# Mutating a nanobody against a predicted HicB-family nuclease

The nanobody covers a surface formed by β-strands, adjoining loops and one face of a helix on its target, a predicted HicB-family nuclease of the RNase H fold from Paraburkholderia. All structures and outcomes here come from computation, and no affinity has been measured.

Target sequence: MNILTIDNHRAVVTYDPDTDMLRGEFLGLNGGADFYASDIPTLKAEGSRSLAAFLEVCKENGIDPFRHFSGRFNARINPELHARAVETAAAEGISLNQLIERAIEHEVMT

Starting nanobody: EVQLQASGGGLVQAGGSLRLSCAASGSGILVNYMAWYRQSPGKERELVAKSAGGTTYYADSVKGRFTISNDAAKNTVDLQMNSLKPEDTAVYYCNAYLSVLGGKPLKREDVWGQGTQVTVSS

Predicted complex (target, then binder):
């Protein structure tokens, strides 16, 4: 997964085989501000332009441009793994939520 | 809801020119790109040109003859077709990829116009 940061916002970069171009897609927006280019410098410029346009449309329509996460979500996992997570949390003296948060942090942080 | 209105087709002699226009209408939309496709009798639909911000793409068969341009303020895209050939005869469809922002912001839409006939006589 290729991530670029544009104006302090993260975007995923993928290849578009139909046009032989790079496609950028911002993460965490309350909508889409996709952008396209044939090289990285141009892609960053198009991303900045697309983000600015997205923010302006949101402002004109009274829409919060960013997704907000409460920290609450539902997950469905293997029942045996679920049982082992409960056991591990108990053995460590922490809640299941704390174990899960630590595991997620380990996977997504560097 | 979101609609694409395409216009400008017709009958023209080889070597002539036509200008197609397409507008996306709807409130709370952001157009990520707009494109023109065409479909000739007995062939698959093909991408002719795409406009995404300041980036453009053209099929090899139309490079140097066709020019795509957009007006982001009006959510319109035009296709200027010059030096038309009989093989350019097709139904031309405009297409937009857009986001709908009116309180349901995660929905992205791939929207198509009704098509407009372009016929180039020899």
């Amino acid at each position: 997964m290729n991530i670029l940061t544009i104006d302090n916002h993260r975007a995923v970069v993928t290849y578009d085989p139909d046009t032989d171009m790079l496609r950028g897609e911002f993460l965490g927006l309350n909508g889409g501000a996709d952008f396209y280019a044939s090289d990285i410098p141009t892609l960053k410029a198009e991303g900045s332009r697309s983000l600015a346009a997205f923010l302006e449309v949101c402002k004109e329509n009274g829409i919060d441009p960013f997704r907000h996460f409460s920290g609450r979500f539902n997950a469905r996992i293997n029942p045996e793994l679920h049982a082992r997570a409960v056991e591990t949390a108990a053995a460590e003296g922490i809640s299941l939520n704390q174990l899960i948060e630590r595991a997620i942090e380990h996977e997504v942080m560097t | 809801e979101v609609q694409l209105q395409a216009s400008g087709g017709g009958l023209v002699q080889a070597g002539g020119s036509l200008r197609l226009s397409c507008a996306a209408s709807g409130s709370g939309i952001l157009v990520n790109y707009m494109a023109w496709y065409r479909q000739s009798p007995g062939k698959e639909r093909e991408l002719v040109a795409k406009s995404a911000g300041g980036t453009t793409y053209y099929a090899d068969s139309v490079k140097g003859r066709f020019t795509i341009s957009n007006d982001a303020a009006k959510n319109t895209v035009d296709l200027q077709m010059n030096s038309l050939k009989p093989e350019d005869t097709a139904v031309y469809y405009c297409n937009a990829y857009l986001s709908v922002l009116g309180g349901k912001p995660l929905k992205r839409e791939d929207v198509w116009g009704q098509g407009t006939q372009v016929t180039v006589s020899s």

Numbering is sequential along each chain, without an antibody scheme. Every mutation is in the nanobody, and each mutant is built on and compared with the baseline, the best design so far.

## Mutant 1

The Tyr33Leu, Tyr57Leu, Gly103Trp and Arg108Asp variant, modelled with the target, is seemingly a weaker binder. It has no reliable pose. In the baseline, the tyrosines in CDR1 and CDR2 rest on target Tyr36 and Thr19, respectively, while Gly103 in CDR3 has no steady partner. Arg108 forms salt bridges with target Glu25 and Asp34, so reversing its charge is one plausible cause.

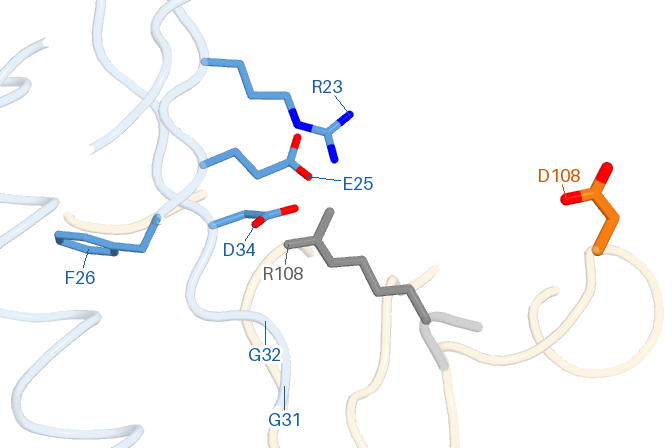
Arg108Asp, overlaid on the earlier pose near target Glu25 and Asp34, with the old side chain gray, the new one orange and target residues blue. The close-ups each come from a single predicted structure, whose polar contacts are dashed; a bond that most other predictions lack is treated as absent in the text.

## Mutant 2

Once Tyr33Arg is introduced, predicted binding is neither tighter nor weaker. Arginine keeps the contact with target Tyr36 and adds a hydrogen bond to it. Other polar contacts shift, and binder Arg108 loses its salt bridge to target Asp34, so gains and losses may cancel. Tyr33 stays.

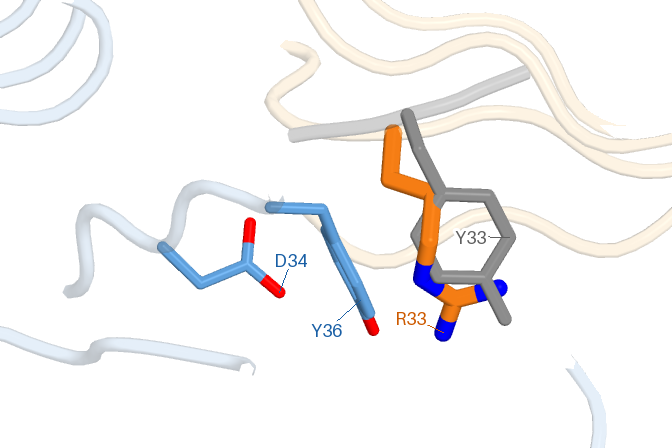
Tyr33Arg beside target Asp34 and Tyr36.

## Mutant 3

With Thr55Tyr and Ser99Tyr in place, predicted binding falls. Thr55 in CDR2 had fitted against target Met21 and Tyr36, hydrogen-bonding to the latter's backbone, while Ser99 in CDR3 had bonded to the backbone of target Gly32. The mutant cannot be placed with confidence. Aromatic rings may be too large for one or both of these close approaches.

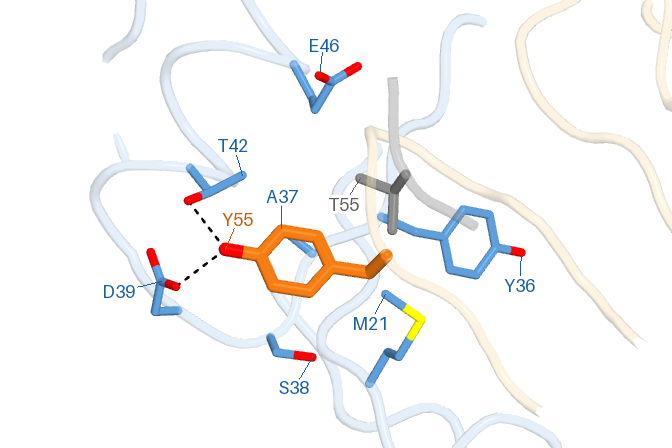
Thr55Tyr near target Met21, Tyr36 and Ala37.

## Mutant 4

The modelled Thr55Val variant is seemingly no different as a binder. Valine resembles threonine in shape but lacks its hydroxyl. It gives up the hydrogen bond to target Tyr36 and lies against target Met21, Ala37 and Glu46, suggesting that packing can substitute for that bond. Thr55 stays.

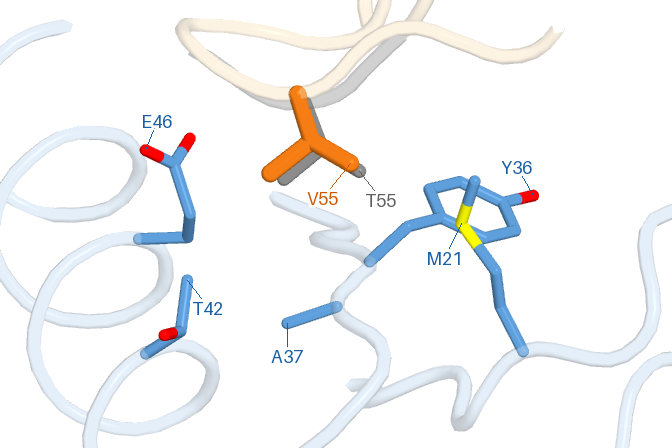
Thr55Val among target Met21, Tyr36, Ala37 and Glu46.

## Mutant 5

Once Ala52Ser is introduced in CDR2, the nanobody becomes a tighter binder in the prediction. Alanine had sat against target Tyr36, whereas serine only grazes it, Phe35 and Glu46, so local contacts do not explain the gain. Farther away, binder Gly102 acquires a backbone-to-backbone hydrogen bond with target Asn30. Ser52 enters the baseline.

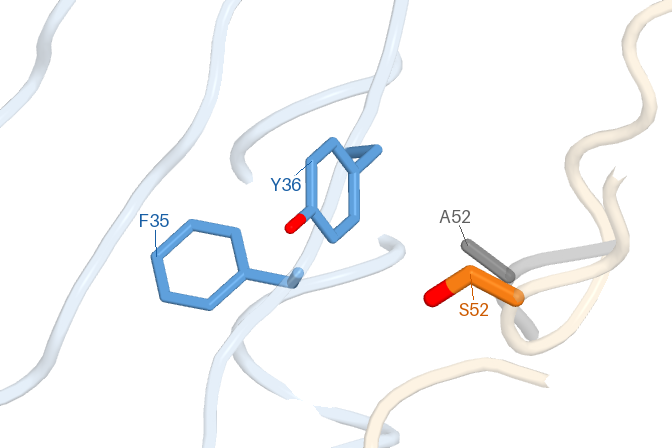
Ala52Ser beside target Phe35 and Tyr36.

## Mutant 6

With Ser99Asn in place, predicted binding rises. Asparagine preserves the hydrogen bond to the backbone of target Gly32, and binder Asn32 moves its own bond there from target Asp34. Binder Ile29 and Leu30 gain contact with target Val57, although binder Lys50 loses its salt bridge to target Asp16. The amide may seat CDR1 better against the helix, and Asn99 is carried forward.

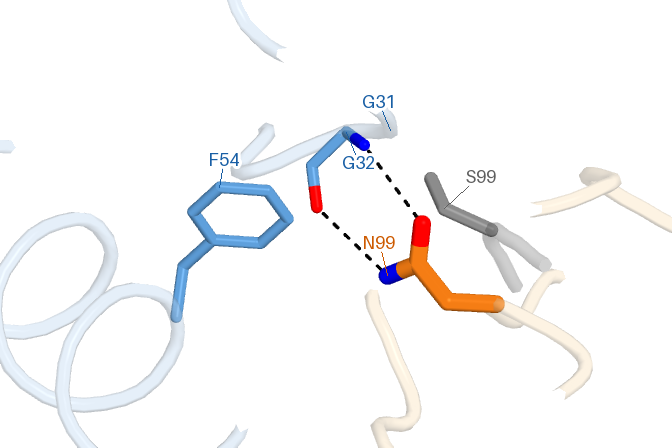
Ser99Asn near target Gly31, Gly32 and Phe54.

## Mutant 7

The modelled Ile29Leu, Lys50Leu, Gly53Arg and Tyr57Phe variant is seemingly a much weaker binder. Leu29 loses isoleucine's contact with target Val57. Leu50 still meets target Tyr36, and Phe57 reaches target Met21 as well as Thr19. Arg53 puts a long cation against target Arg49 and Ser50, where glycine had made little contact. Repulsion and lost helix packing are both possible causes.

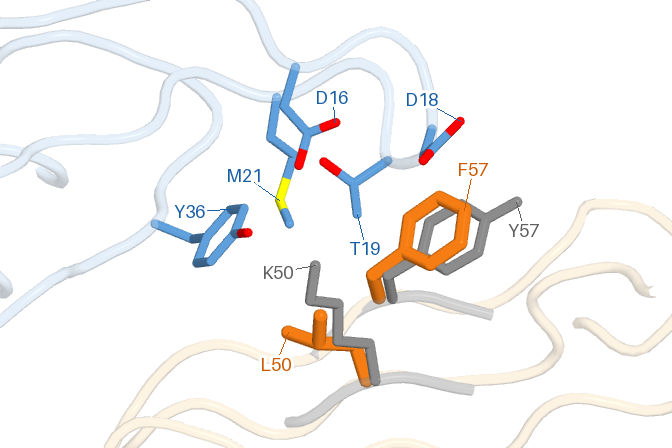
Tyr57Phe and Lys50Leu near target Thr19, Met21 and Tyr36.

## Mutant 8

Once Ser52Gly and Asn99Thr are introduced, predicted binding becomes much weaker. No dependable pose emerges. Glycine removes a side chain that in this baseline rests on target Tyr36, while branched threonine may be poorly shaped to keep asparagine's bond to target Gly32. Either could be responsible.

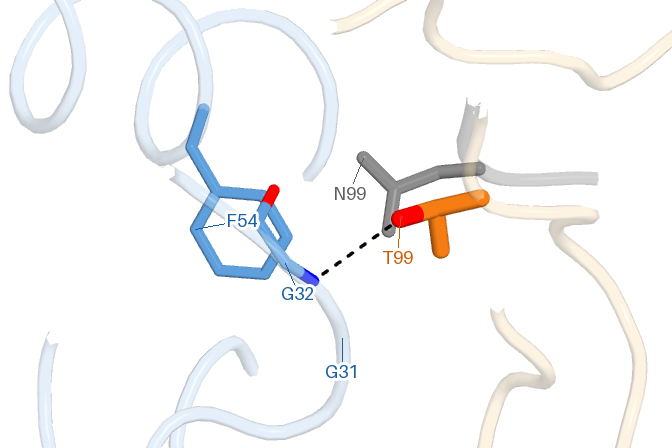
Asn99Thr near target Gly31, Gly32 and Phe54.

## Mutant 9

With Asn32Arg, Ser52Gln, Tyr97Phe and Leu101Val in place, predicted binding falls sharply. The mutant's placement is uncertain. In CDR3, Tyr97 and Leu101 had only skimmed the target, whereas Asn32 had contacted target Gly32 and Asp34, and Ser52 target Tyr36. Longer side chains at these last two positions may crowd the interface.

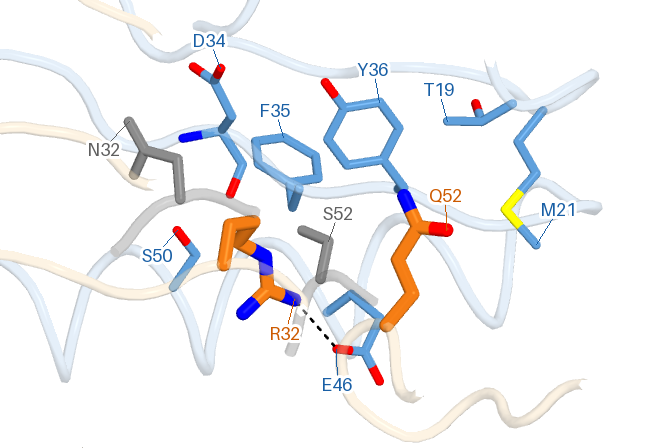
Asn32Arg and Ser52Gln near target Asp34, Phe35 and Tyr36.

## Mutant 10

The modelled Asn32Ile and Gly54Arg variant is seemingly a stronger binder. Ile32 trades a hydrogen bond for packing against target Gly32, while still touching target Asp34. Arg54 in CDR2 keeps its backbone hydrogen bond to target Glu46 and lies along target Arg49, despite their like charges. Added contact surface may explain the gain, but neither mutation can be credited alone. Both are kept.

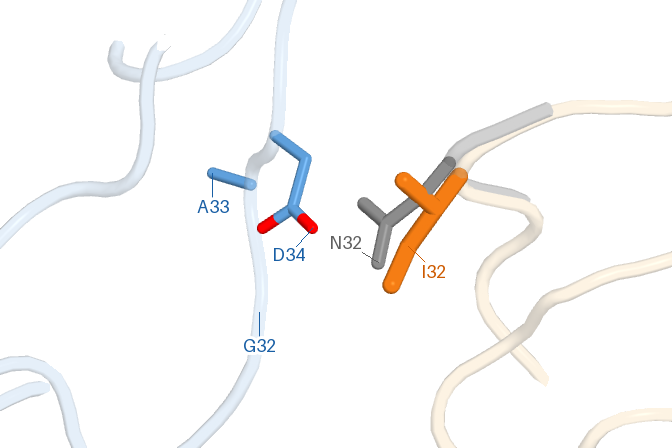
Asn32Ile beside target Gly32, Ala33 and Asp34.

## Mutant 11

Once Tyr33Pro, Thr55Ala, Tyr97Arg and Pro105Gly are introduced, the nanobody is expected to bind much more weakly. Pro33 still touches target Tyr36, but neighbouring Ile32 loses its contacts, suggesting a distorted CDR1. Ala55 cannot reproduce threonine's hydrogen bond. Arg97 gains a salt bridge to target Asp34 while approaching the like-charged target Arg23, and position 105 remains marginal.

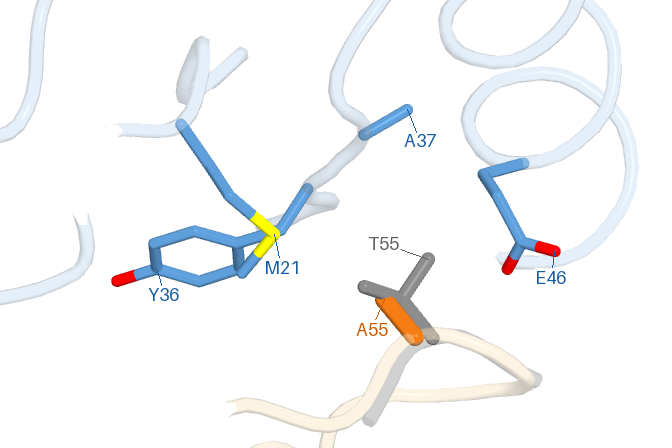
Thr55Ala near target Met21 and Tyr36.

## Mutant 12

With Gly28Val, Gly102Val, Pro105Tyr and Arg108Gln in place, predicted binding rises. Neither valine has a steady partner, and Tyr105, like proline, only brushes target Asn30. Gln108 lies against target Gly31 and Gly32, as arginine does in this baseline, where its original salt bridges are already gone. Binder Ile29 regains contact with target Val57, but other contacts disappear, leaving the gain unexplained; replacing flexible glycines might steady the loops. All four mutations are retained.

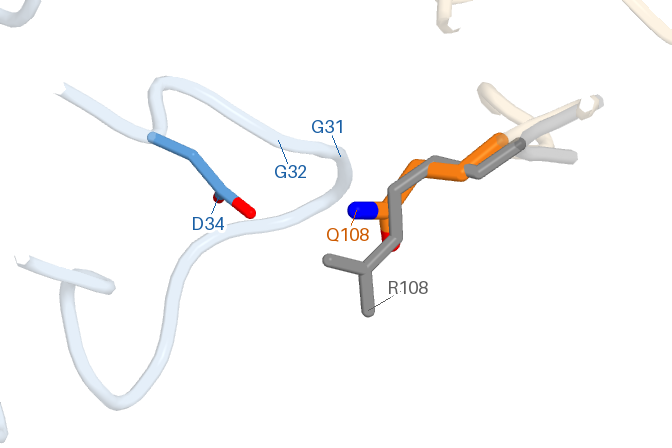
Arg108Gln near target Gly31, Gly32 and Asp34.

## Mutant 13

The modelled Ile29Tyr, Ile32Ser, Lys104Tyr and Gln108Leu variant is seemingly a much weaker binder. Tyr29 extends from target Val57 to Asn61, and Tyr104 gains a backbone hydrogen bond to target Asn30. However, Ser32 loses most of isoleucine's packing, Leu108 loses target Gly31, and binder Leu106 loses target Asn30 and Gly31. Poorer coverage of this loop may outweigh the additions.

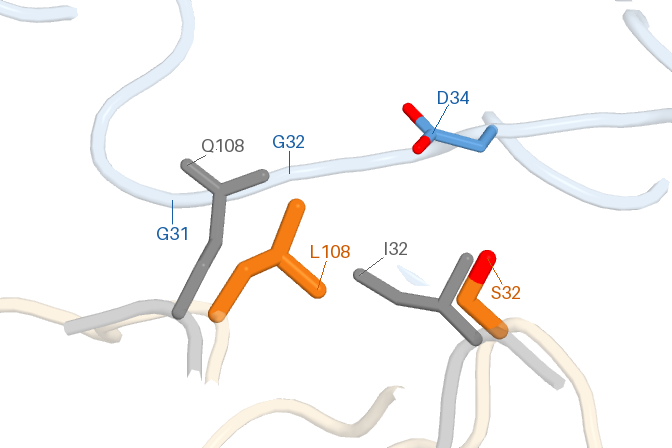
Gln108Leu and Ile32Ser near target Gly31, Gly32 and Asp34.

## Mutant 14

Once Ile32Leu, Arg54Glu, Leu101Ile and Tyr105Arg are introduced, predicted binding becomes weaker. Leu32 adds contact with target Ala33, Ile101 adds target Asn61, and Arg105 stays peripheral. Glu54 removes the like-charge pairing with target Arg49 but forms no salt bridge. The decline may reflect losses elsewhere: binder Ser52 leaves target Tyr36, and binder Leu106 leaves target Asn30 and Gly31.

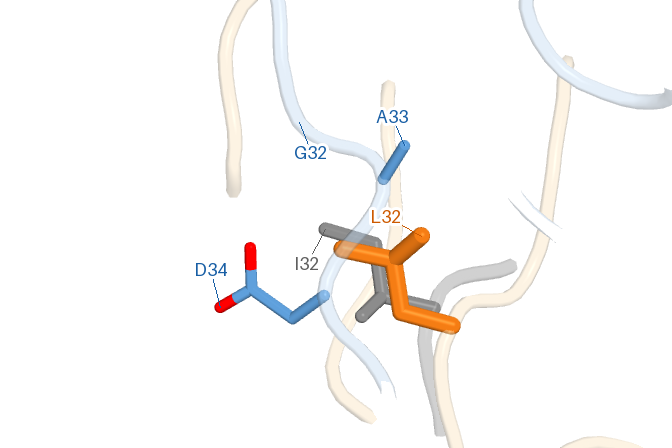
Ile32Leu beside target Gly32, Ala33 and Asp34.

## Mutant 15

With Tyr33Arg and Asn99Asp in place, predicted binding falls sharply. Arg33 and Asp99 keep their predecessors' contacts with target Tyr36 and Gly32, respectively, but binder Leu30 loses target Val57. Tyr33Arg alone was neutral on an earlier baseline, which points tentatively to Asp99. A negative charge may be costly against a backbone-lined loop.

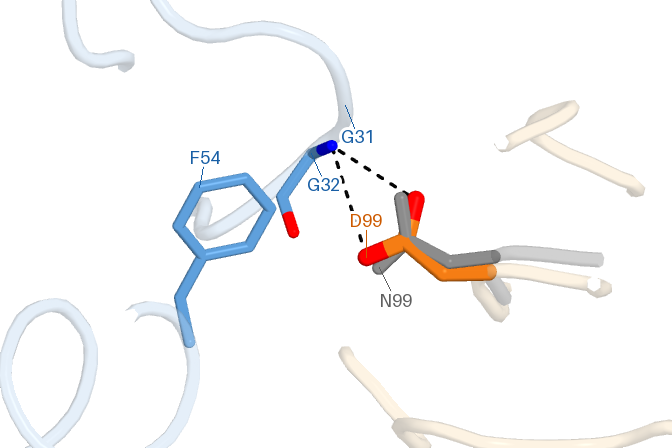
Asn99Asp near target Gly31, Gly32 and Phe54.

## Mutant 16

The modelled Leu30Tyr and Tyr105Glu variant is seemingly no different as a binder. Tyr30 in CDR1 keeps contact with target Phe54, adds Ala33 and Ala53, and hydrogen-bonds to target Ser50. Both it and binder Ile29 lose target Val57, which may offset those gains. Glu105 remains at the fringe, near target Asn30. Neither mutation is kept.

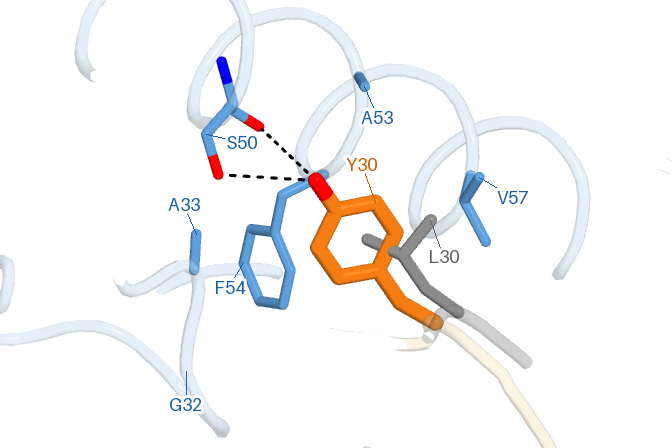
Leu30Tyr among target Ser50, Ala53, Phe54 and Val57.

## Mutant 17

Once Ile32Leu, Thr55Val, Tyr105Phe and Leu106Phe are introduced, the nanobody is predicted to become a weaker binder. Phe106 in CDR3 gives up target Asn30 while reaching Val57 and Cys58, and Phe105 stays peripheral. Val55 again trades its hydrogen bond for packing. As in mutant 14, Leu32 adds target Ala33 and binder Ser52 loses target Tyr36, hinting that leucine shifts the fit, although it is never tested alone.

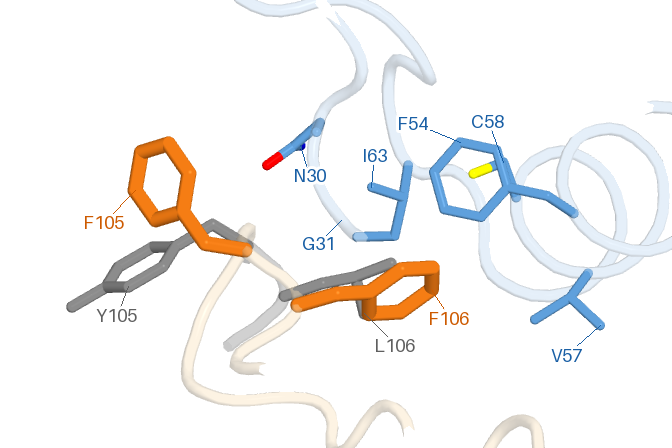
Leu106Phe and Tyr105Phe near target Asn30, Phe54, Val57 and Ile63.

## Mutant 18

With Tyr33Lys and Gly53Lys in place, predicted binding falls. Lys33 keeps contact with target Tyr36, Lys53 reaches target Ser50, and binder Lys50 recovers its salt bridge to target Asp16. These contacts do not explain the decline. As in mutant 7, a long cation at position 53 may be unfavorable near target Arg49.

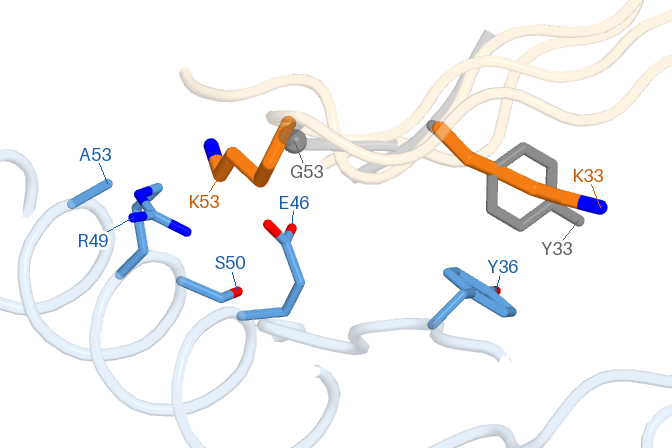
Gly53Lys and Tyr33Lys near target Tyr36, Arg49 and Ser50.

## What the predictions favor

The best design is mutant 12, which carries Gly28Val, Asn32Ile, Ala52Ser, Gly54Arg, Ser99Asn, Gly102Val, Pro105Tyr and Arg108Gln. Its interface is modelled with confidence, and it is predicted to bind far better than the starting nanobody.

Final nanobody: EVQLQASGGGLVQAGGSLRLSCAASGSVILVIYMAWYRQSPGKERELVAKSSGRTTYYADSVKGRFTISNDAAKNTVDLQMNSLKPEDTAVYYCNAYLNVLVGKYLKQEDVWGQGTQVTVSS

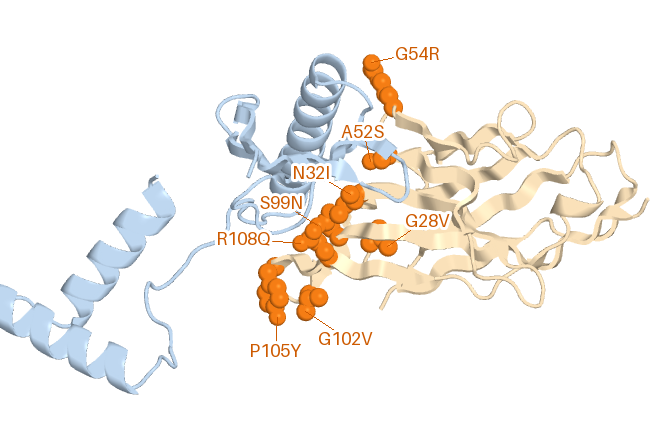
The final complex, with the target pale blue, the nanobody pale orange and side chains that differ from the start as orange spheres.

The predictions favor hydrophobic side chains at binder positions 29, 30, 101 and 106, covering target Phe54, Val57 and Ile63. Along target residues 30 to 34, they favor a close, uncharged fit from binder Ile32, Asn99 and Gln108, with Asn99 hydrogen-bonding to the backbone of target Gly32.

Around target Tyr36, Met21 and Thr19, the preferred arrangement combines binder Tyr33 and Tyr57 with small side chains: serine at 52 and threonine at 55. Arginine at 33 and valine at 55 are each tolerated alone. Binder position 54 bonds to target Glu46 through its backbone and accommodates arginine. Only Ala52Ser and Ser99Asn are shown to improve predicted binding individually.

The predictions discourage long cations at binder position 53, glycine or glutamine at 52, tyrosine at 55, leucine or serine at 32, and aspartate, threonine or tyrosine at 99, although all of these come from combined mutants. Extra contacts and salt bridges do not reliably improve predicted binding, particularly when existing packing is lost.